Mutating a minibinder against a PadR family transcription regulator

The target was a bacterial transcription regulator PadR N-terminal domain-containing protein.

Target sequence: MWWDDSALLGEFEQLVLLALLRLGSGAYGAAIRREIEARAGRRLSTSMAYVTLQRLEAKGLVCSYVGDPTRSRGGRRRKHYLMHDAGRRALVRACRTFTAMAEGLEPELTGAHDA

Starting binder: MSEEEEAELEERNKANQKWVEEGLKAYEKYVKLTGEEATEKDEHVFIQIFFKMFQNHKRYSKEELLERAKRILEKNGFENVDEKAELLYKIAME

Predicted complex (target, then binder):
């Protein structure tokens, strides 16, 4: 049964799915990378975003399509990603798990060391 | 992951790609039927709606699919969402 453990998400997979939700249904790899960099405060390669999206697609958690170039500025063919309901469920489960494990630890997790 | 699990996932991924392809065709049909200008924004929104309809049509009723489509349309600033959702459903289910 593929749903037993196949929906477990690595940390970067979770970040990519979160970025996808923030950007909406038409997100492409470079935009996803930039969203993660802006939110996480670190540089990431475009290839890391594409590899992660490819893995998520292979797991059936996202799908992709190539946009019609006559409808995009500059005529570029860009690969856009759609979140599958299975991907959304896996992400919600991961976020709930992390939140439950982190509950009550905010002083240690959010506090800057005064010393 | 077992060979059976890989085969099942592969079959699901093939179905997902077919639904995406059908969504692209459905948007083209929408543009032809309405005469509206095709835009990249509308393409993204409508493919999302078609993809969710194809993905969920066996699990959700027509009314539930329409309600979900209307919410997506409203979120993206469309008007006449009741009529648009009905047309999109007709296109998707024919």
């Amino acid at each position: 049964m593929w749903w037993d453990d196949s929906a477990l998400l690595g940390e970067f997979e979770q970040l990519v799915l979160l970025a996808l939700l923030r950007l909406g249904s038409g997100a492409y790899g470079a935009a996803i990378r930039r969203e993660i960099e802006a939110r996480a405060g670190r540089r990431l390669s475009t290839s890391m975003a594409y590899v992660t999206l490819q893995r998520l697609e292979a797991k059936g958690l996202v799908c992709s399509y190539v946009g019609d170039p006559t409808r995009s500025r500059g005529g570029r063919r860009r690969k856009h990603y759609l979140m599958h309901d299975a991907g959304r469920r896996a992400l919600v489960r991961a976020c709930r798990t992390f939140t439950a494990m982190a509950e009550g630890l905010e002083p240690e997790l959010t506090g800057a060391h005064d010393a | 992951m077992s060979e059976e699990e890989e085969a099942e996932l592969e079959e699901r991924n093939k179905a997902n790609q077919k639904w995406v392809e059908e969504g692209l065709k459905a948007y083209e049909k929408y543009v032809k039927l309405t005469g509206e200008e095709a835009t990249e924004k509308d393409e993204h929104v409508f493919i999302q709606i078609f993809f969710k309809m194809f993905q969920n049509h066996k699990r959700y009723s027509k009314e539930e699919l329409l309600e979900r489509a209307k919410r997506i349309l409203e979120k993206n600033g469309f008007e006449n969402v009741d009529e648009k959702a009905e047309l999109l459903y007709k296109i998707a289910m024919e």

All structures and effects on binding here were computed predictions, not measurements.

R12V with Q17M was predicted to destabilize the complex. In the binder's first helix, R12 had rested against target G60, while Q17 only grazed target E57 and S64. The mutant could not be placed on the target reliably, and neither mutation could be blamed alone.

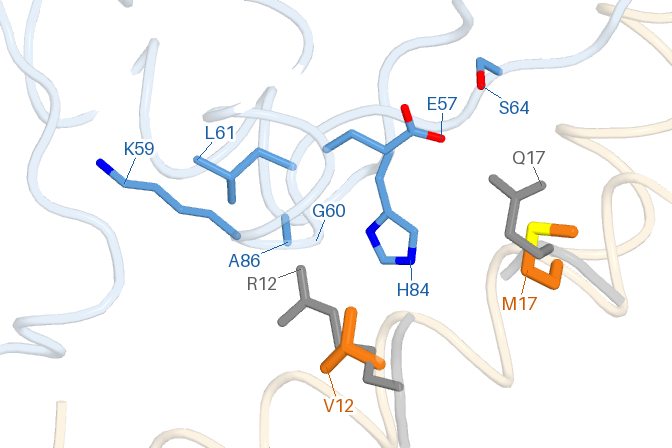
R12V and Q17M near target E57, G60 and H84, with old side chains gray, new ones orange and target residues blue. Each close-up shows one of several predicted models, with close polar atoms joined by dashes; the text goes by what most predictions agree on, which may be fewer bonds.

In the N13D and Q55T mutant, the binder's predicted hold was about unchanged. N13 in helix 1 lost hydrogen bonds to the target backbone at A58 and G60, and Q55 in helix 2 lost those to target H84 and D85. New bonds from binder E43 and Q48 may have compensated. The starting design remained the current lead.

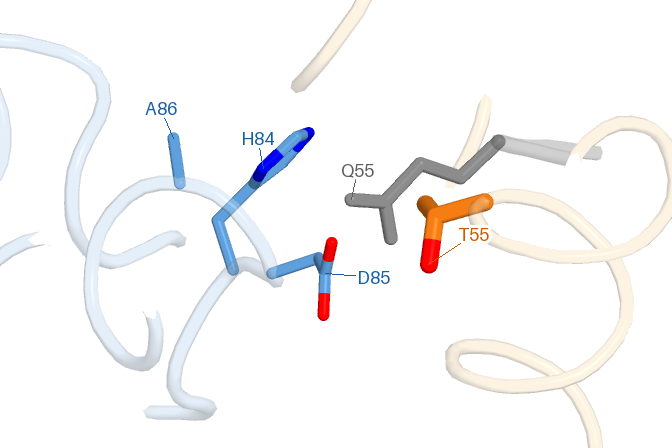
Q55T beside target H84, D85 and A86.

E40D gave no real change in predicted binding and was not kept. In helix 2, the glutamate had skimmed target R71, S72, R78 and H80, while the shorter aspartate leaned on R71, preserving a negative charge near this basic patch.

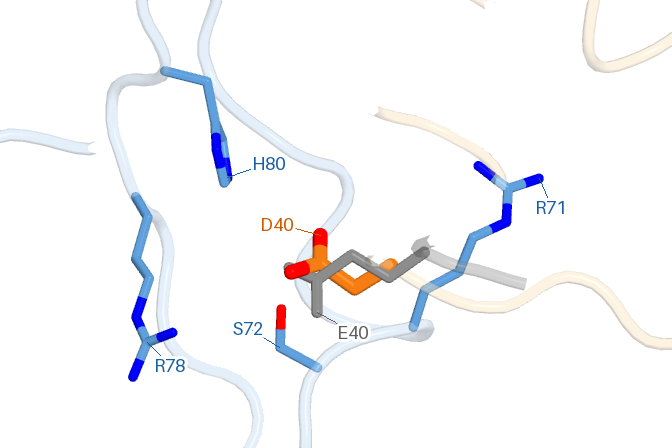
E40D beside target R71, S72, R78 and H80.

Per the model, L9P with I47L probably boosted affinity, and this mutant became the current lead. In helix 1, proline kept contact with target K59 but lost A58. In helix 2, leucine retained target Y65 and also reached L82. Broader hydrophobic packing was a plausible reason, though the mutations were never tested separately.

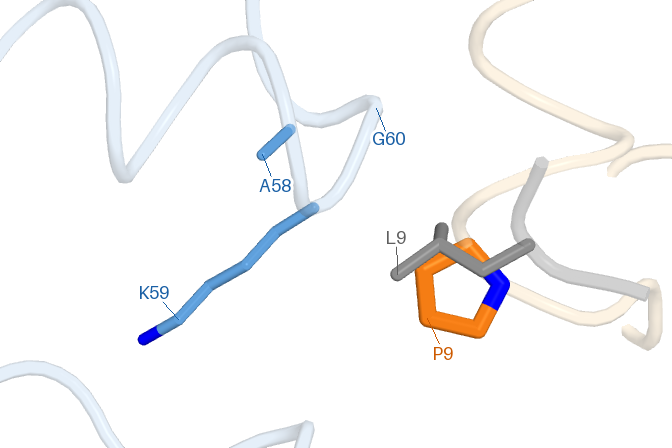
L9P beside target A58, K59 and G60.

Adding N13R and L24K, both in helix 1, stabilized the modelled complex, and both were carried forward. Position 13 traded a hydrogen bond to the backbone of target E57 for packing against A58. K24 lay against target Y65, which leucine had hardly reached, and binder E40 gained a salt bridge to target R78. Lysine's long hydrocarbon stem can suit an aromatic ring, but either mutation could have produced the gain.

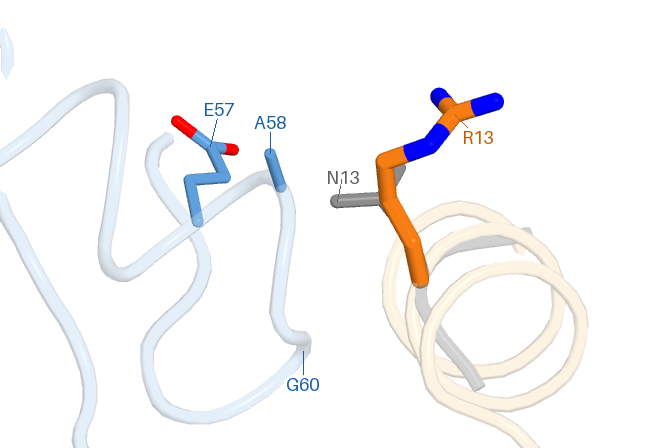
N13R beside target E57, A58 and G60.

In the N16G mutant, the predicted hold was far weaker than the current lead's. This helix 1 asparagine had hydrogen bonded to the backbone of target G60 and packed against C63. Glycine left only glancing contacts, and binder V20 and E40 lost their links to target C63 and R78, respectively. The missing side chain probably mattered, and glycine also tends to loosen helices.

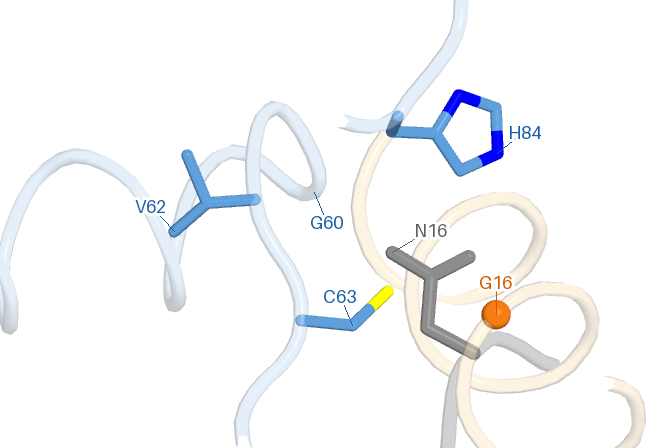
N16G beside target G60, C63 and H84.

F51G made a far worse predicted binder. From helix 2, the phenylalanine ring had covered target C63, L82, M83 and H84, whereas glycine made no lasting contact. New hydrogen bonds elsewhere apparently could not make up for uncovering this largely hydrophobic patch.

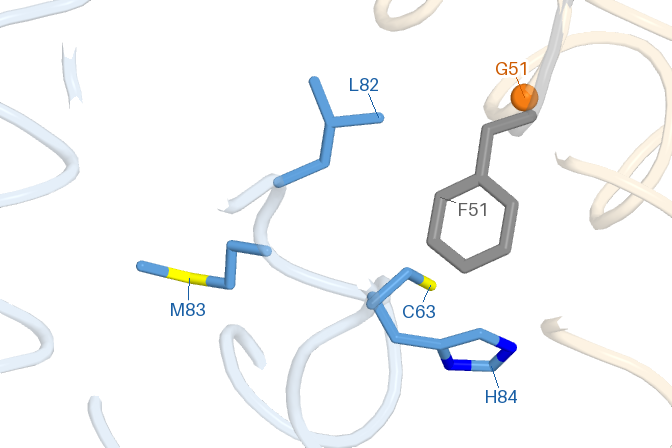
F51G beside target C63, L82, M83 and H84.

According to the model, N76E probably raised affinity, and it joined the current lead. The helix 3 asparagine had scarcely reached target S25. Glutamate, one carbon longer, packed against that serine and hydrogen bonded to both its side chain and backbone. Binder H44 also gained contacts with target S25 and A27, suggesting that the extra reach helped secure this loop.

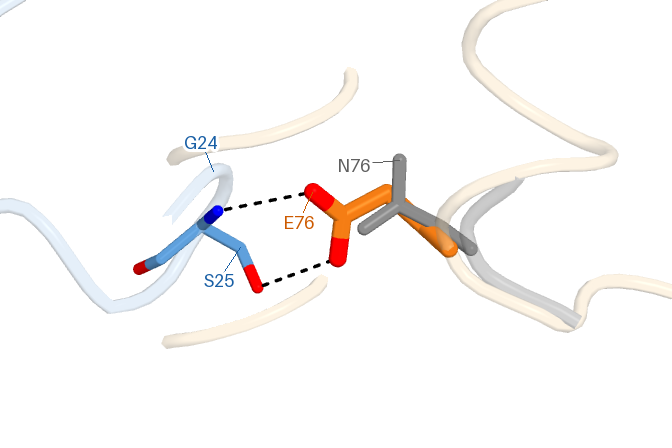
N76E beside target G24 and S25.

E4T left the computed complex about as stable as before and was not retained. Neither side chain, in the loop at the binder's N-terminus, made a consistent contact with the target.

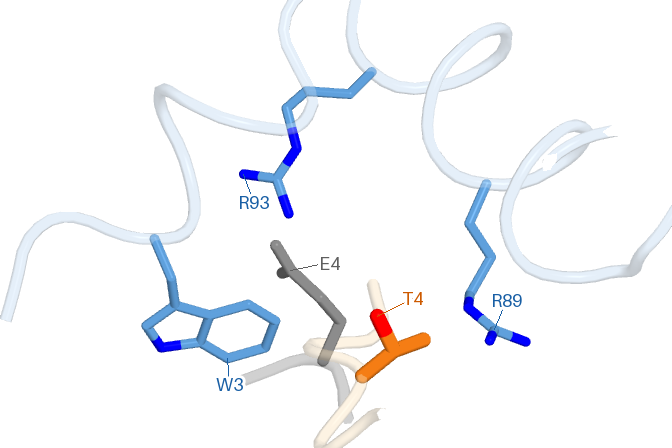
E4T with target W3, R89 and R93.

With N16Q, the binder's predicted hold was far weaker. Glutamine kept the contacts with target G60 and C63 and even added H84, so the local contacts did not explain the drop. As with glycine, however, binder V20 left target C63 and binder E40 lost its salt bridge to target R78. Asparagine's size may have seated the helix better than either replacement.

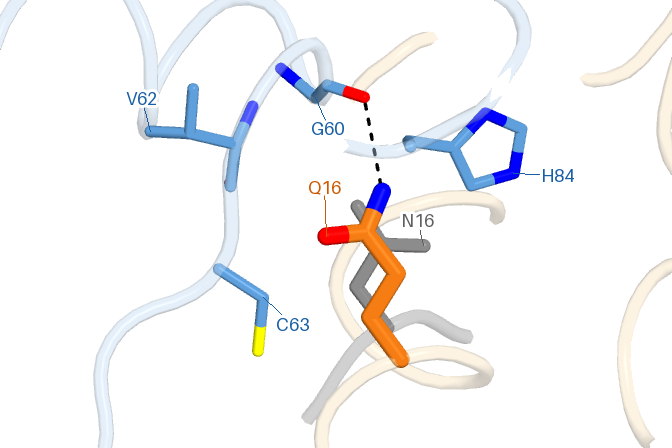
N16Q beside target G60, C63 and H84.

V45I yielded a worse binder in the prediction. In helix 2, isoleucine pressed against target S25, which valine had only brushed. The neighboring binder residue H44 lost hydrogen bonds to target G24, Y65 and H80, so the added bulk may have disturbed a more valuable network.

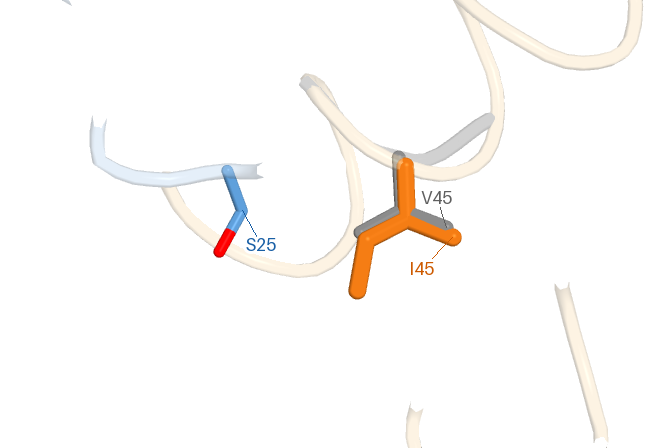
V45I beside target S25.

Per the model, N16G with H44D probably lowered affinity sharply. Glycine again gave up the bond to target G60. H44 in helix 2 had bonded to the target backbone at G24, S25 and Y81 and contacted A27, Y65, H80 and L82, while the smaller aspartate retained only Y65 and H80. Because N16G alone had been very damaging in an earlier lead, the cost of H44D remained unclear.

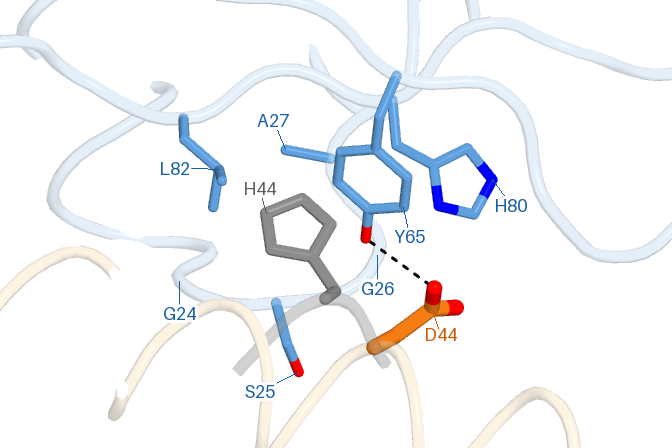
H44D among target G24, S25, A27, Y65, H80 and L82.

M1R with E43Q was predicted to destabilize the complex. The binder's first residue had no lasting target contact either way. E43 in helix 2 had packed against target Y65 and formed a salt bridge with target R71, but neutral glutamine only grazed Y65, G67 and D68. Binder E28 and A38 also let go of target R71. Charge loss was the likelier cause, though it was not isolated.

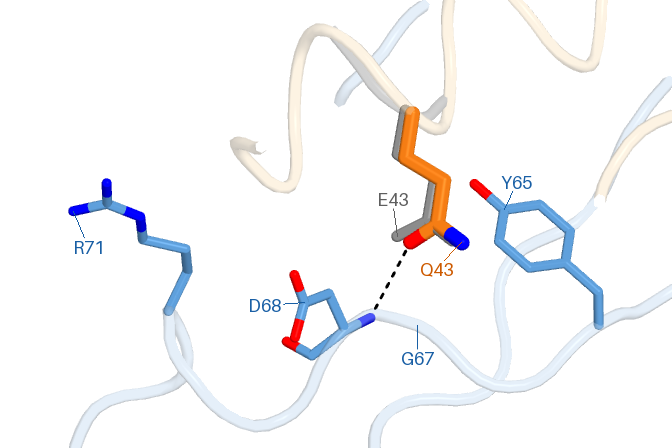
E43Q beside target Y65, G67, D68 and R71.

In the F51H and E76L mutant, the expected hold was far weaker, and no dependable bound arrangement emerged. Histidine is more polar than the phenylalanine that had covered target C63 and L82, and leucine cannot make glutamate's hydrogen bonds to target S25. Either change, or both, could have been responsible.

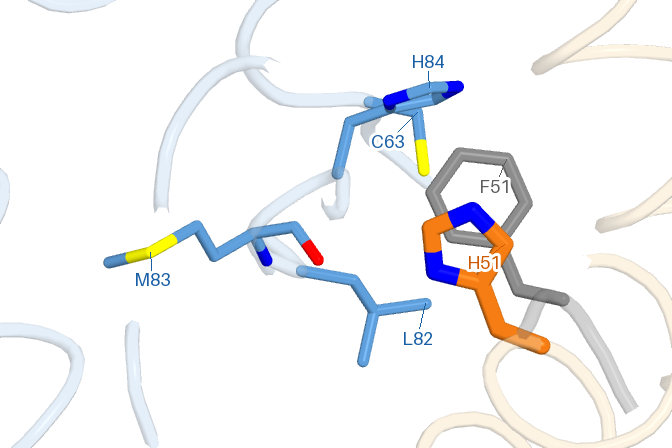
F51H beside target C63, L82, M83 and H84.

A38S with R71Y brought essentially no change in predicted binding, and neither was kept. Serine, in a binder loop, preserved alanine's packing against target R71 and added a hydrogen bond to it. The binder's own position 71, in helix 3, had no persistent target contact before or after.

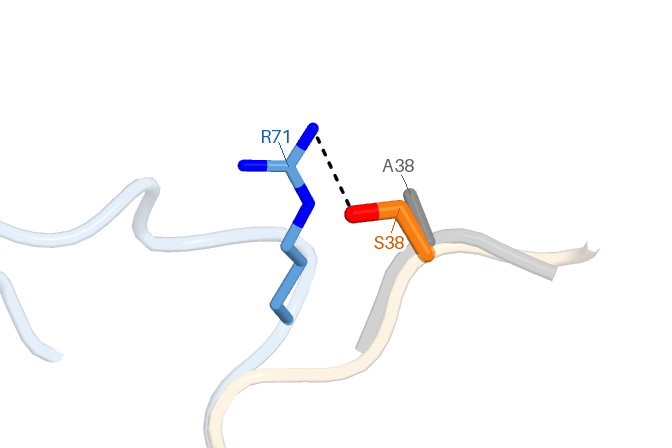
A38S beside target R71.

By the model's estimate, E4D probably did not alter affinity, so the current lead stood. Like glutamate and threonine, aspartate at this loop position found no stable partner on the target.

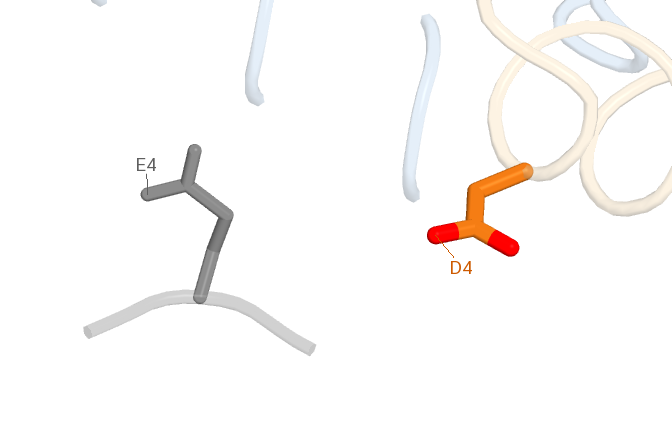
E4D, with the old binder laid onto the new pose and no target residue close enough to draw.

The best design carried L9P, N13R, L24K, I47L and N76E. It was predicted to bind far better than the start, with a confidently modelled interface.

Final binder: MSEEEEAEPEERRKANQKWVEEGKKAYEKYVKLTGEEATEKDEHVFLQIFFKMFQNHKRYSKEELLERAKRILEKEGFENVDEKAELLYKIAME

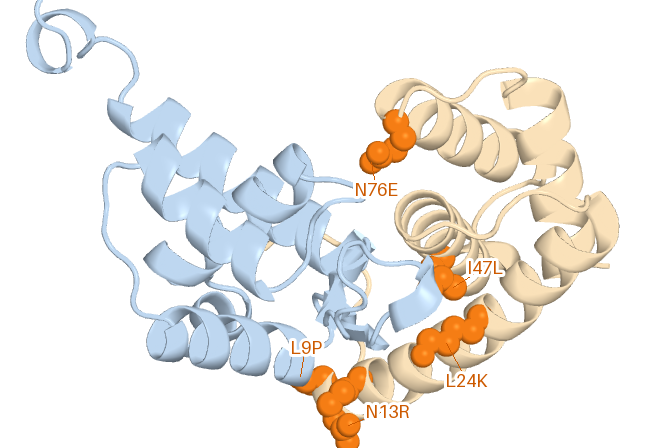
The final complex, with the target pale blue, the binder pale orange and side chains that differ from the start as orange spheres.

Overall, the predictions favored an interface built around binder helix 2, with a large hydrophobic ring at 51 over target C63, L82, M83 and H84. Leucine at 47 spanned target Y65 and L82, and histidine at 44 linked the target's S25 loop to its strands, although neither position was tested alone. Acidic side chains at binder 40 and 43 suited target R78 and R71. On the other helices, the clearest preferences were asparagine at 16, bonding to the backbone of target G60, and glutamate at 76, reaching target S25. Binder P9, R12, R13 and K24 were supported only by paired mutations.

The predictions argued against shrinking or lengthening binder N16, stripping the ring from F51, enlarging V45 and, less certainly, neutralizing E43. Changes at binder position 4, away from the interface, gained nothing, and an extra local contact did not help when established ones were lost with it.